The binder covered a surface of strands and loops on a bacterial MmcQ/YjbR family DNA-binding protein, where aromatic side chains lay among charged ones.

Target sequence: MTPATFNAFCRALPATTHVVQWGGAHVWKVGGKVFAIGGWSDDGAGITFKVSDIAYELLKDRPGLRPAPYLASRGLKWIQHFGKPGLPAAELKDYLRQSHTIVAQGLSRKKRMELGLELPAQQKRGEAGSSVARLRP

Starting nanobody (VHH): QVQLQESGGGLVQPGGSLRLSCAASGSISRFVNMGWYRQPPGKQREWVATIFFDGKINYADSVKGRFAISRDNAKNTVYLQMNDLKPEDTAVYYCNAYLGVDESWGQGTQVTVSS

Numbering runs sequentially along each chain, without an antibody scheme. None of these binders was made or assayed; all structures and binding effects were computed.

The nanobody's first two binding loops, CDR1 and CDR2, lay against target W22, W40, Y70 and R74, with its framework also meeting W22. The third loop, CDR3, paired with the backbone of target V34 and formed salt bridges to target K29 and K33. This design was the first running best.

## Mutant 1: K56R

Swapping in K56R left a far weaker predicted binder. In CDR2, K56 had only grazed target D42 and Y70. Arginine kept the positive charge, but no reliable complex emerged, and the contacts did not explain the loss.

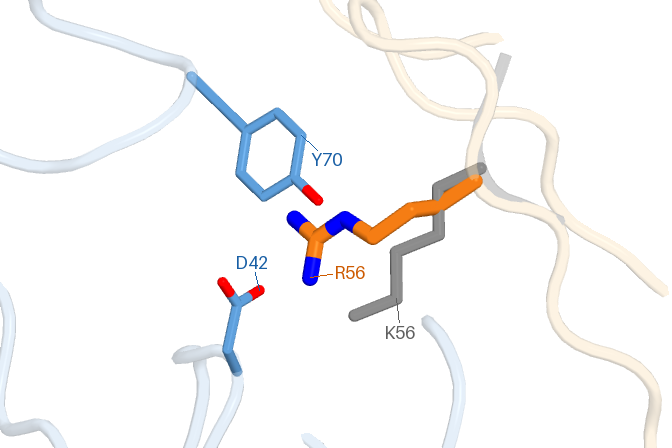
K56R overlaid on the earlier pose, with the old side chain gray, the new one orange, and target D42 and Y70 blue. In every panel, a dashed line is a polar contact in that particular model; some don't hold up in repeat predictions, and the text doesn't count them.

## Mutant 2: F31Y/K56R

Versus the running best, F31Y/K56R was predicted to bind far worse. F31 in CDR1 had brushed target R74. Giving its ring a hydroxyl did not rescue K56R, and the binder's placement remained uncertain.

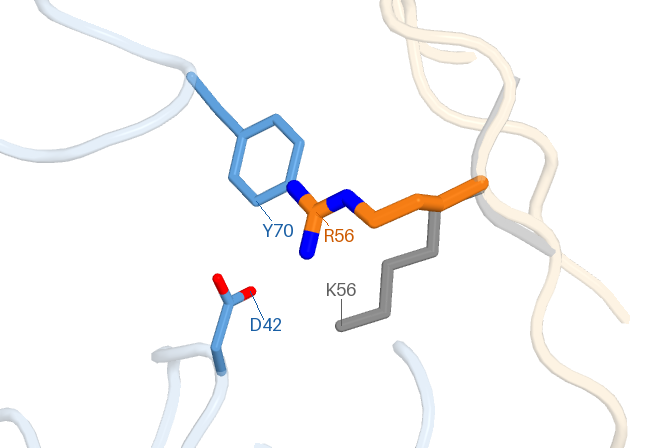
K56R overlaid on the earlier pose, beside target D42 and Y70.

## Mutant 3: S29D/V32M

Introduced into CDR1, S29D/V32M was a large setback for predicted binding. S29 had made a backbone hydrogen bond with target R74, while V32 rested against target W40, Y70 and L71. The longer methionine may have crowded that patch, but no dependable structure emerged and neither swap was tried alone.

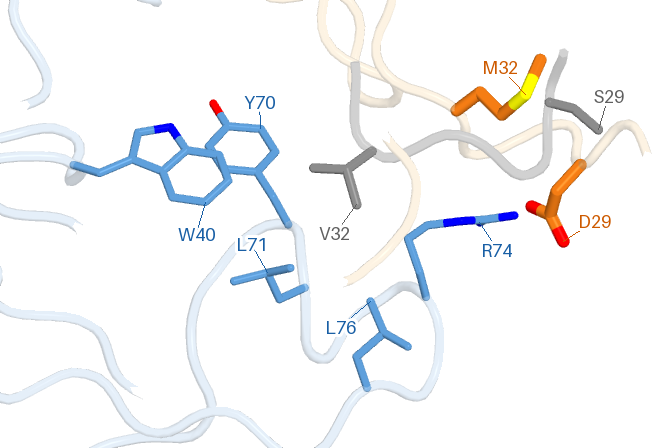
S29D/V32M on the earlier pose, near target W40, Y70, L71 and R74.

## Mutant 4: T50F/F52M

Swapping in T50F/F52M greatly weakened modelled binding and left the pose unresolved. Both CDR2 residues had touched target W22, and F52 also met target W40 and Y70. Added bulk at 50 or the lost ring at 52 could have disturbed this aromatic cluster.

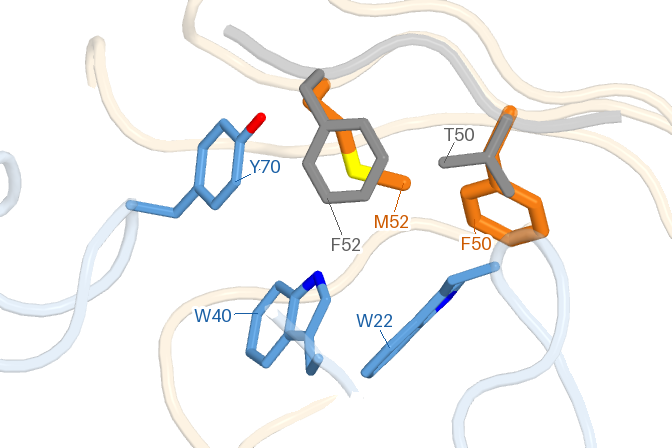
T50F/F52M on the earlier pose, with target W22, W40 and Y70.

## Mutant 5: R30Y/F53G

Against the running best, R30Y/F53G was computed to bind much worse, with no trustworthy placement. R30 in CDR1 had formed a backbone hydrogen bond with target R74, and F53 in CDR2 had covered target Y70, S73 and R74. Glycine probably sacrificed that packing, although either swap could have been responsible.

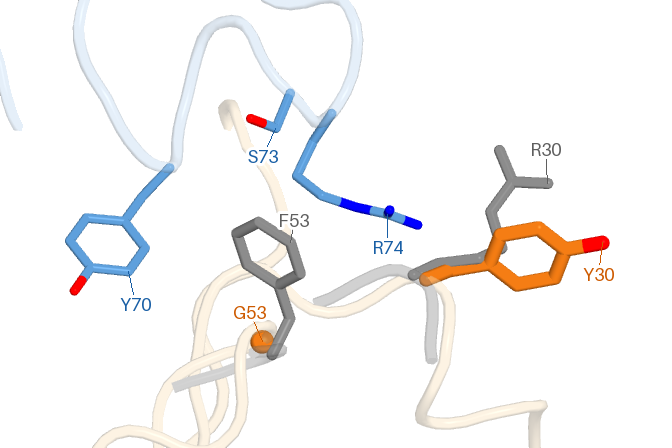
R30Y/F53G on the earlier pose, with target Y70, S73 and R74.

## Mutant 6: N58L

Introduced into CDR2, N58L improved predicted binding. Asparagine had hydrogen-bonded to the backbone of target W22 and touched target G23; leucine instead lay against W22. Nonpolar contact with the tryptophan was apparently worth more than the hydrogen bond. Binder V32 also exchanged its contact with target W40 for one with R74. This mutant became the running best.

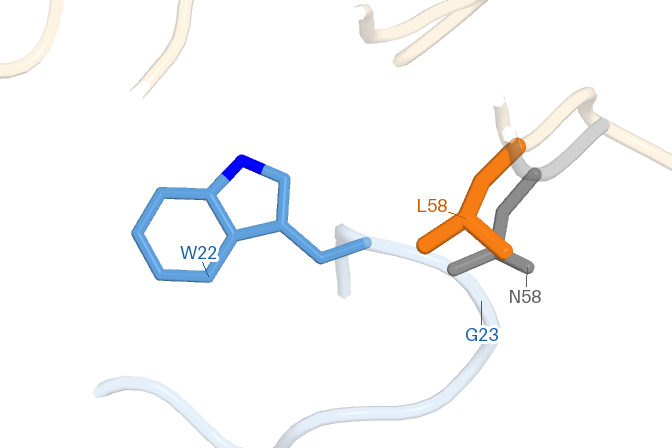
N58L beside target W22 and G23.

## Mutant 7: F52L/L99P

Swapping in F52L/L99P gave a much weaker predicted binder that docked differently. F52 had leaned on target Y70, whereas L52 met target W40. In CDR3, L99 had skimmed target L76, whereas P99 met target W22. These new contacts likely reflected the changed pose more than a good local fit.

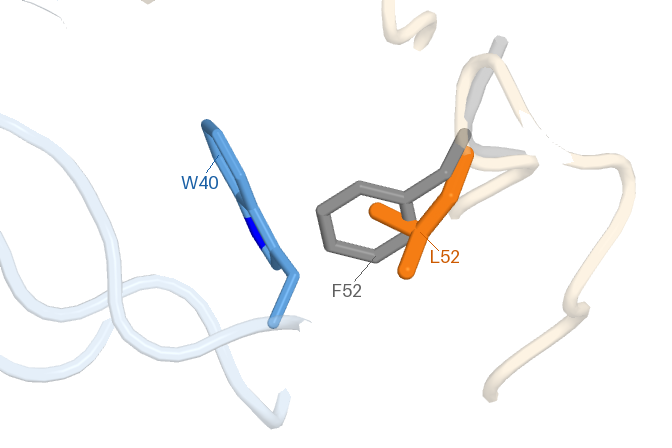
F52L near target W40, with the old binder overlaid on the new pose.

## Mutant 8: F52I

Versus the running best, F52I was predicted to bind far worse and could not be placed reliably. Isoleucine is hydrophobic too, but branches near the backbone and has no flat face, suggesting that the contact with target Y70 depended on phenylalanine's shape.

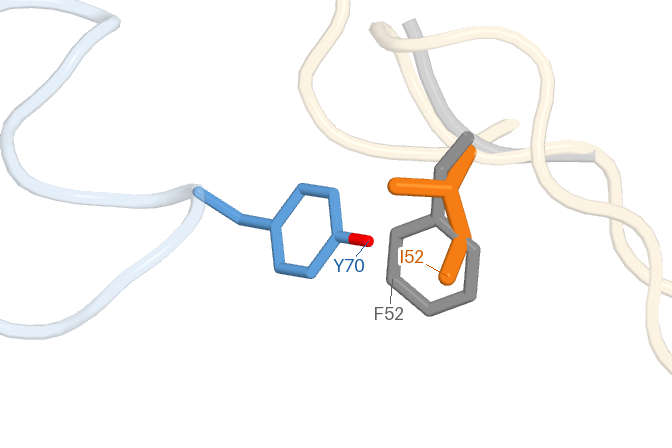
F52I on the earlier pose, beside target Y70.

## Mutant 9: K56R/V101A

Introduced together, K56R/V101A improved computed binding. K56 had only grazed target Y70, but R56 formed a salt bridge with target D42. In CDR3, A101 kept the backbone hydrogen bond to target V34 and the contact with target V103, while giving up valine's packing against target K33 and W78. Binder R30 regained a backbone hydrogen bond to target R74, and binder L99 settled against target L76.

Since K56R alone had hurt the starting design, its effect seemed to depend on L58, A101 or both. Both swaps joined N58L in the running best.

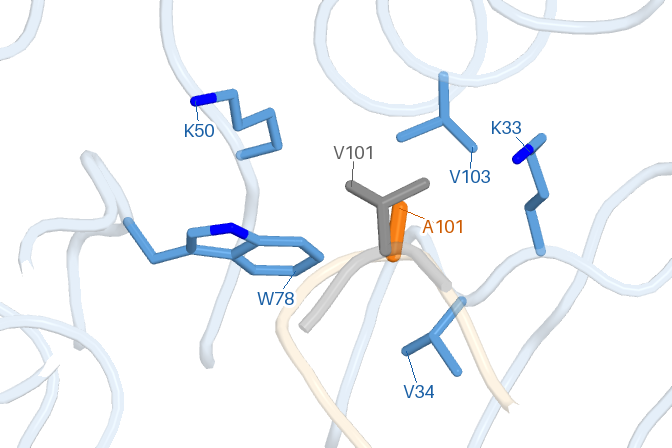
V101A among target K33, V34, W78 and V103.

## Mutant 10: D54M/G100L

Swapping in D54M/G100L left a far weaker predicted binder with no clear pose. Methionine could not replace the hydrogen bond from D54 in CDR2 to target Y70. G100 in CDR3 had lightly touched target V34, L71, L76 and W78, where leucine may have lacked room.

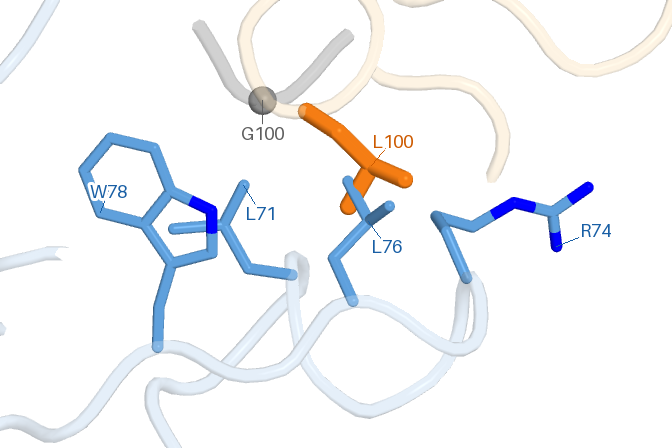
G100L on the earlier pose, near target L71, L76 and W78.

## Mutant 11: V32S/R56K

Compared with the running best, V32S/R56K was expected to bind far worse, and its placement was uncertain. Small, polar serine seemed a poor substitute for valine against target Y70, L71 and R74, while lysine may have lost the salt bridge to target D42.

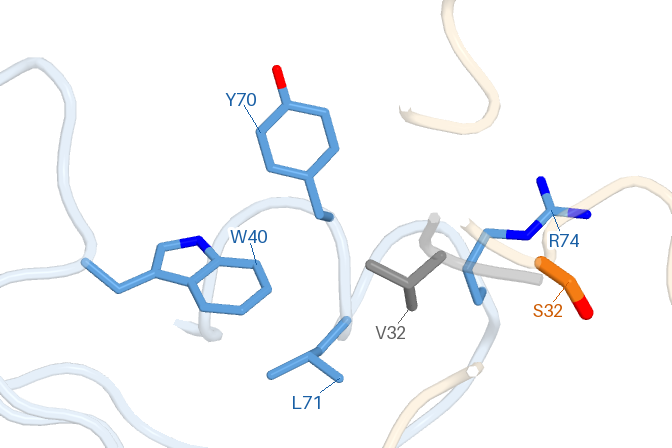
V32S on the earlier pose, near target Y70, L71 and R74.

## Mutant 12: R56K/A101D

Introduced into this binder, R56K/A101D was a setback for predicted binding. D101 gained a salt bridge to target K50 but lost alanine's contacts with target V34 and V103. K56 merely brushed target Y70 instead of bridging to target D42. Binder F52, L99 and D102 also lost contacts with target W40, L76 and K33, respectively. The new charge pair apparently could not repay these losses.

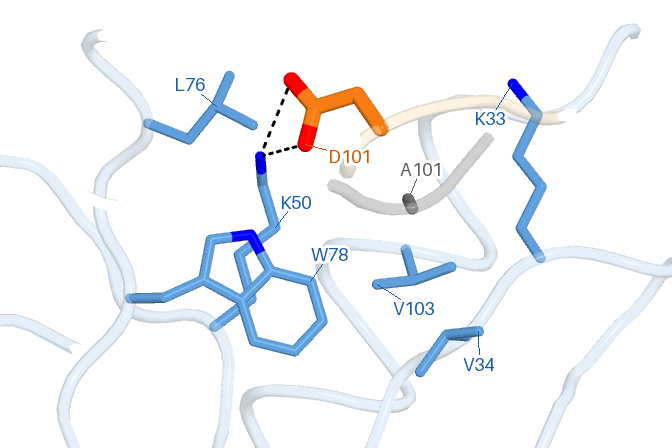
A101D among target K33, V34, K50 and V103.

## Mutant 13: Y98H

Swapping in Y98H sharply weakened modelled binding, leaving no credible complex. In CDR3, Y98 had spanned target W22, V34, W40 and L71. Histidine's smaller, more polar ring probably filled this hydrophobic patch poorly.

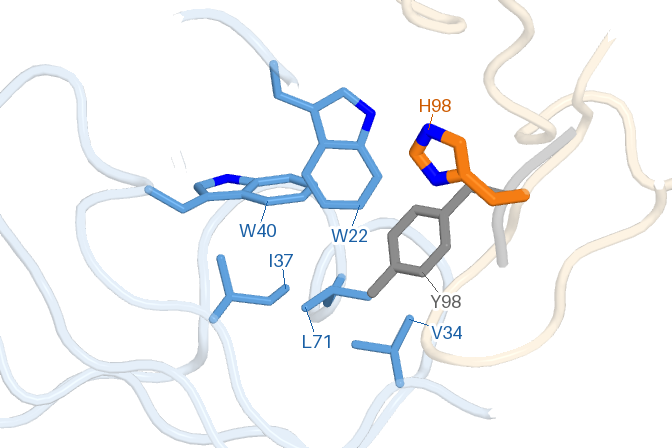
Y98H on the earlier pose, among target W22, V34, W40 and L71.

## Mutant 14: R56K/L99K

Versus the running best, R56K/L99K was predicted to bind much worse, without a settled pose. L99 had rested on target R74 and L76, so lysine there may have been repelled by the arginine. The bridge from binder 56 to target D42 was also at risk.

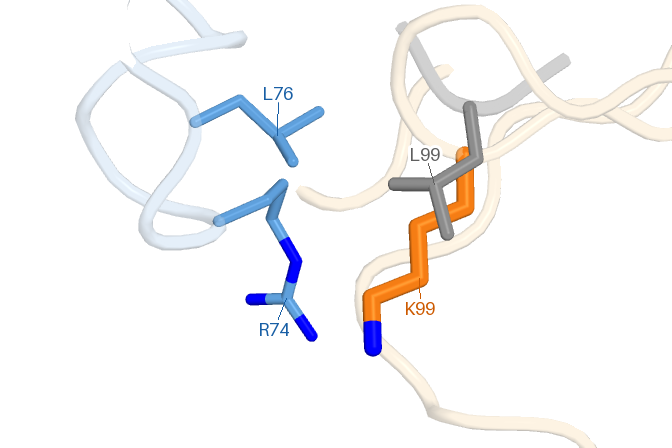
L99K on the earlier pose, beside target R74 and L76.

## Mutant 15: L99P

Introduced alone, L99P was a large setback for computed binding and left the docking unclear. Proline restricts the backbone, so it may have distorted CDR3 as well as removing leucine's packing against target R74 and L76.

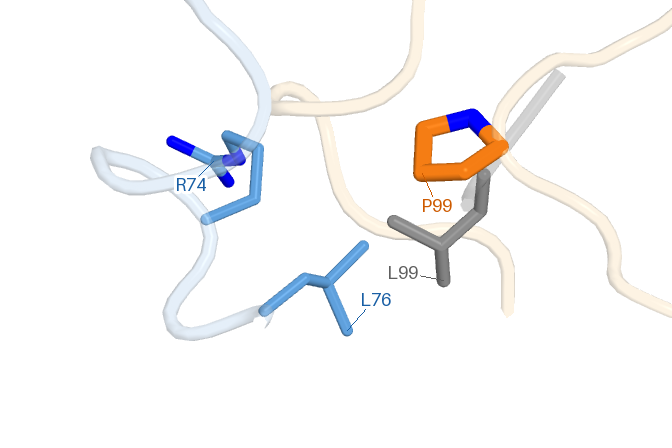
L99P on the earlier pose, beside target R74 and L76.

## Mutant 16: T50W/G100L

Swapping in T50W/G100L produced a far weaker predicted binder that could not be positioned with confidence. Both swaps enlarged small residues, T50 against target W22 and G100 near target L71 and W78. Crowding was plausible at either site.

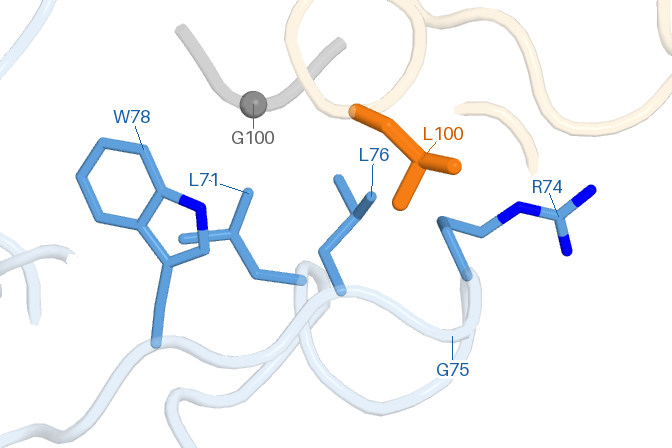
G100L on the earlier pose, near target L71, L76 and W78.

## Mutant 17: F53H

Versus the running best, F53H was predicted to bind about equally well. Histidine lost the packing against target Y70 but stayed against target R74 and hydrogen-bonded to it, while binder R30 lost its backbone bond to that arginine. The changes seemed to cancel, and the swap was not kept.

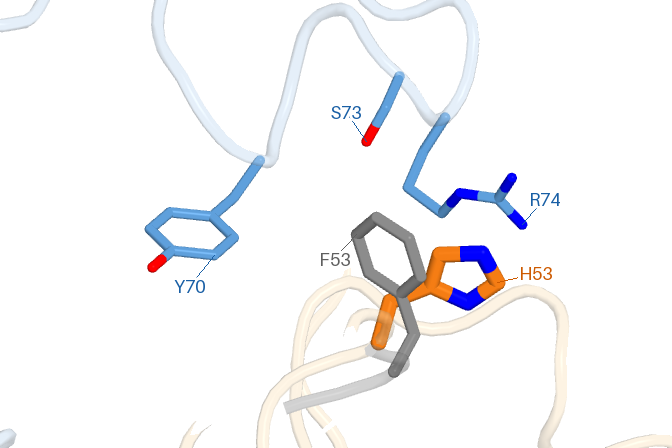
F53H beside target Y70, S73 and R74.

## The final design and the target's preferences

The best design overall carried K56R/N58L/V101A. It was predicted to bind far better than the start, with a confidently modelled interface.

Final sequence: QVQLQESGGGLVQPGGSLRLSCAASGSISRFVNMGWYRQPPGKQREWVATIFFDGRILYADSVKGRFAISRDNAKNTVYLQMNDLKPEDTAVYYCNAYLGADESWGQGTQVTVSS

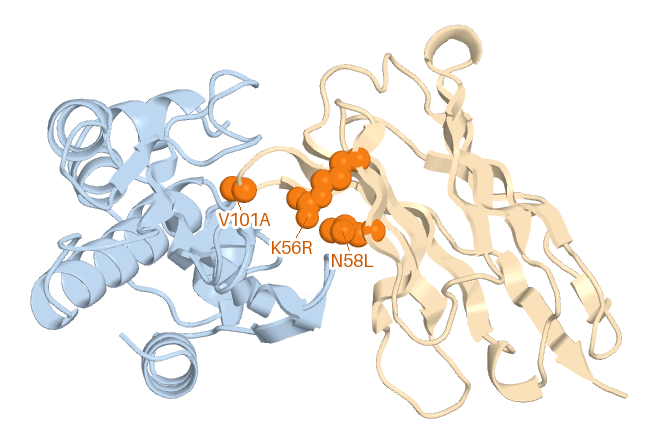
The final complex, with the target pale blue, the binder pale orange and the side chains changed from the start as orange spheres.

The predictions favored hydrophobic packing over the target's aromatic surface. Single swaps supported phenylalanine at binder 52, tyrosine at 98 and leucine at both 58 and 99, while 53 accepted phenylalanine or histidine. Binder V32 and framework Y37 and W47 added further packing.

Around these, the favored design paired binder R56, D102 and E103 with target D42, K33 and K29, and hydrogen-bonded binder D54 to target Y70. Alanine at binder 101 sufficed to keep the backbone pairing with target V34. Arginine at 56 was favored only alongside L58 and A101.

The predictions argued against aliphatic replacements at binder 52, histidine at 98 and proline at 99. Less certainly, because the swaps came in pairs, they disfavored bulk at 50 and 100, glycine at 53, replacing V32, and charge at 99 or 101.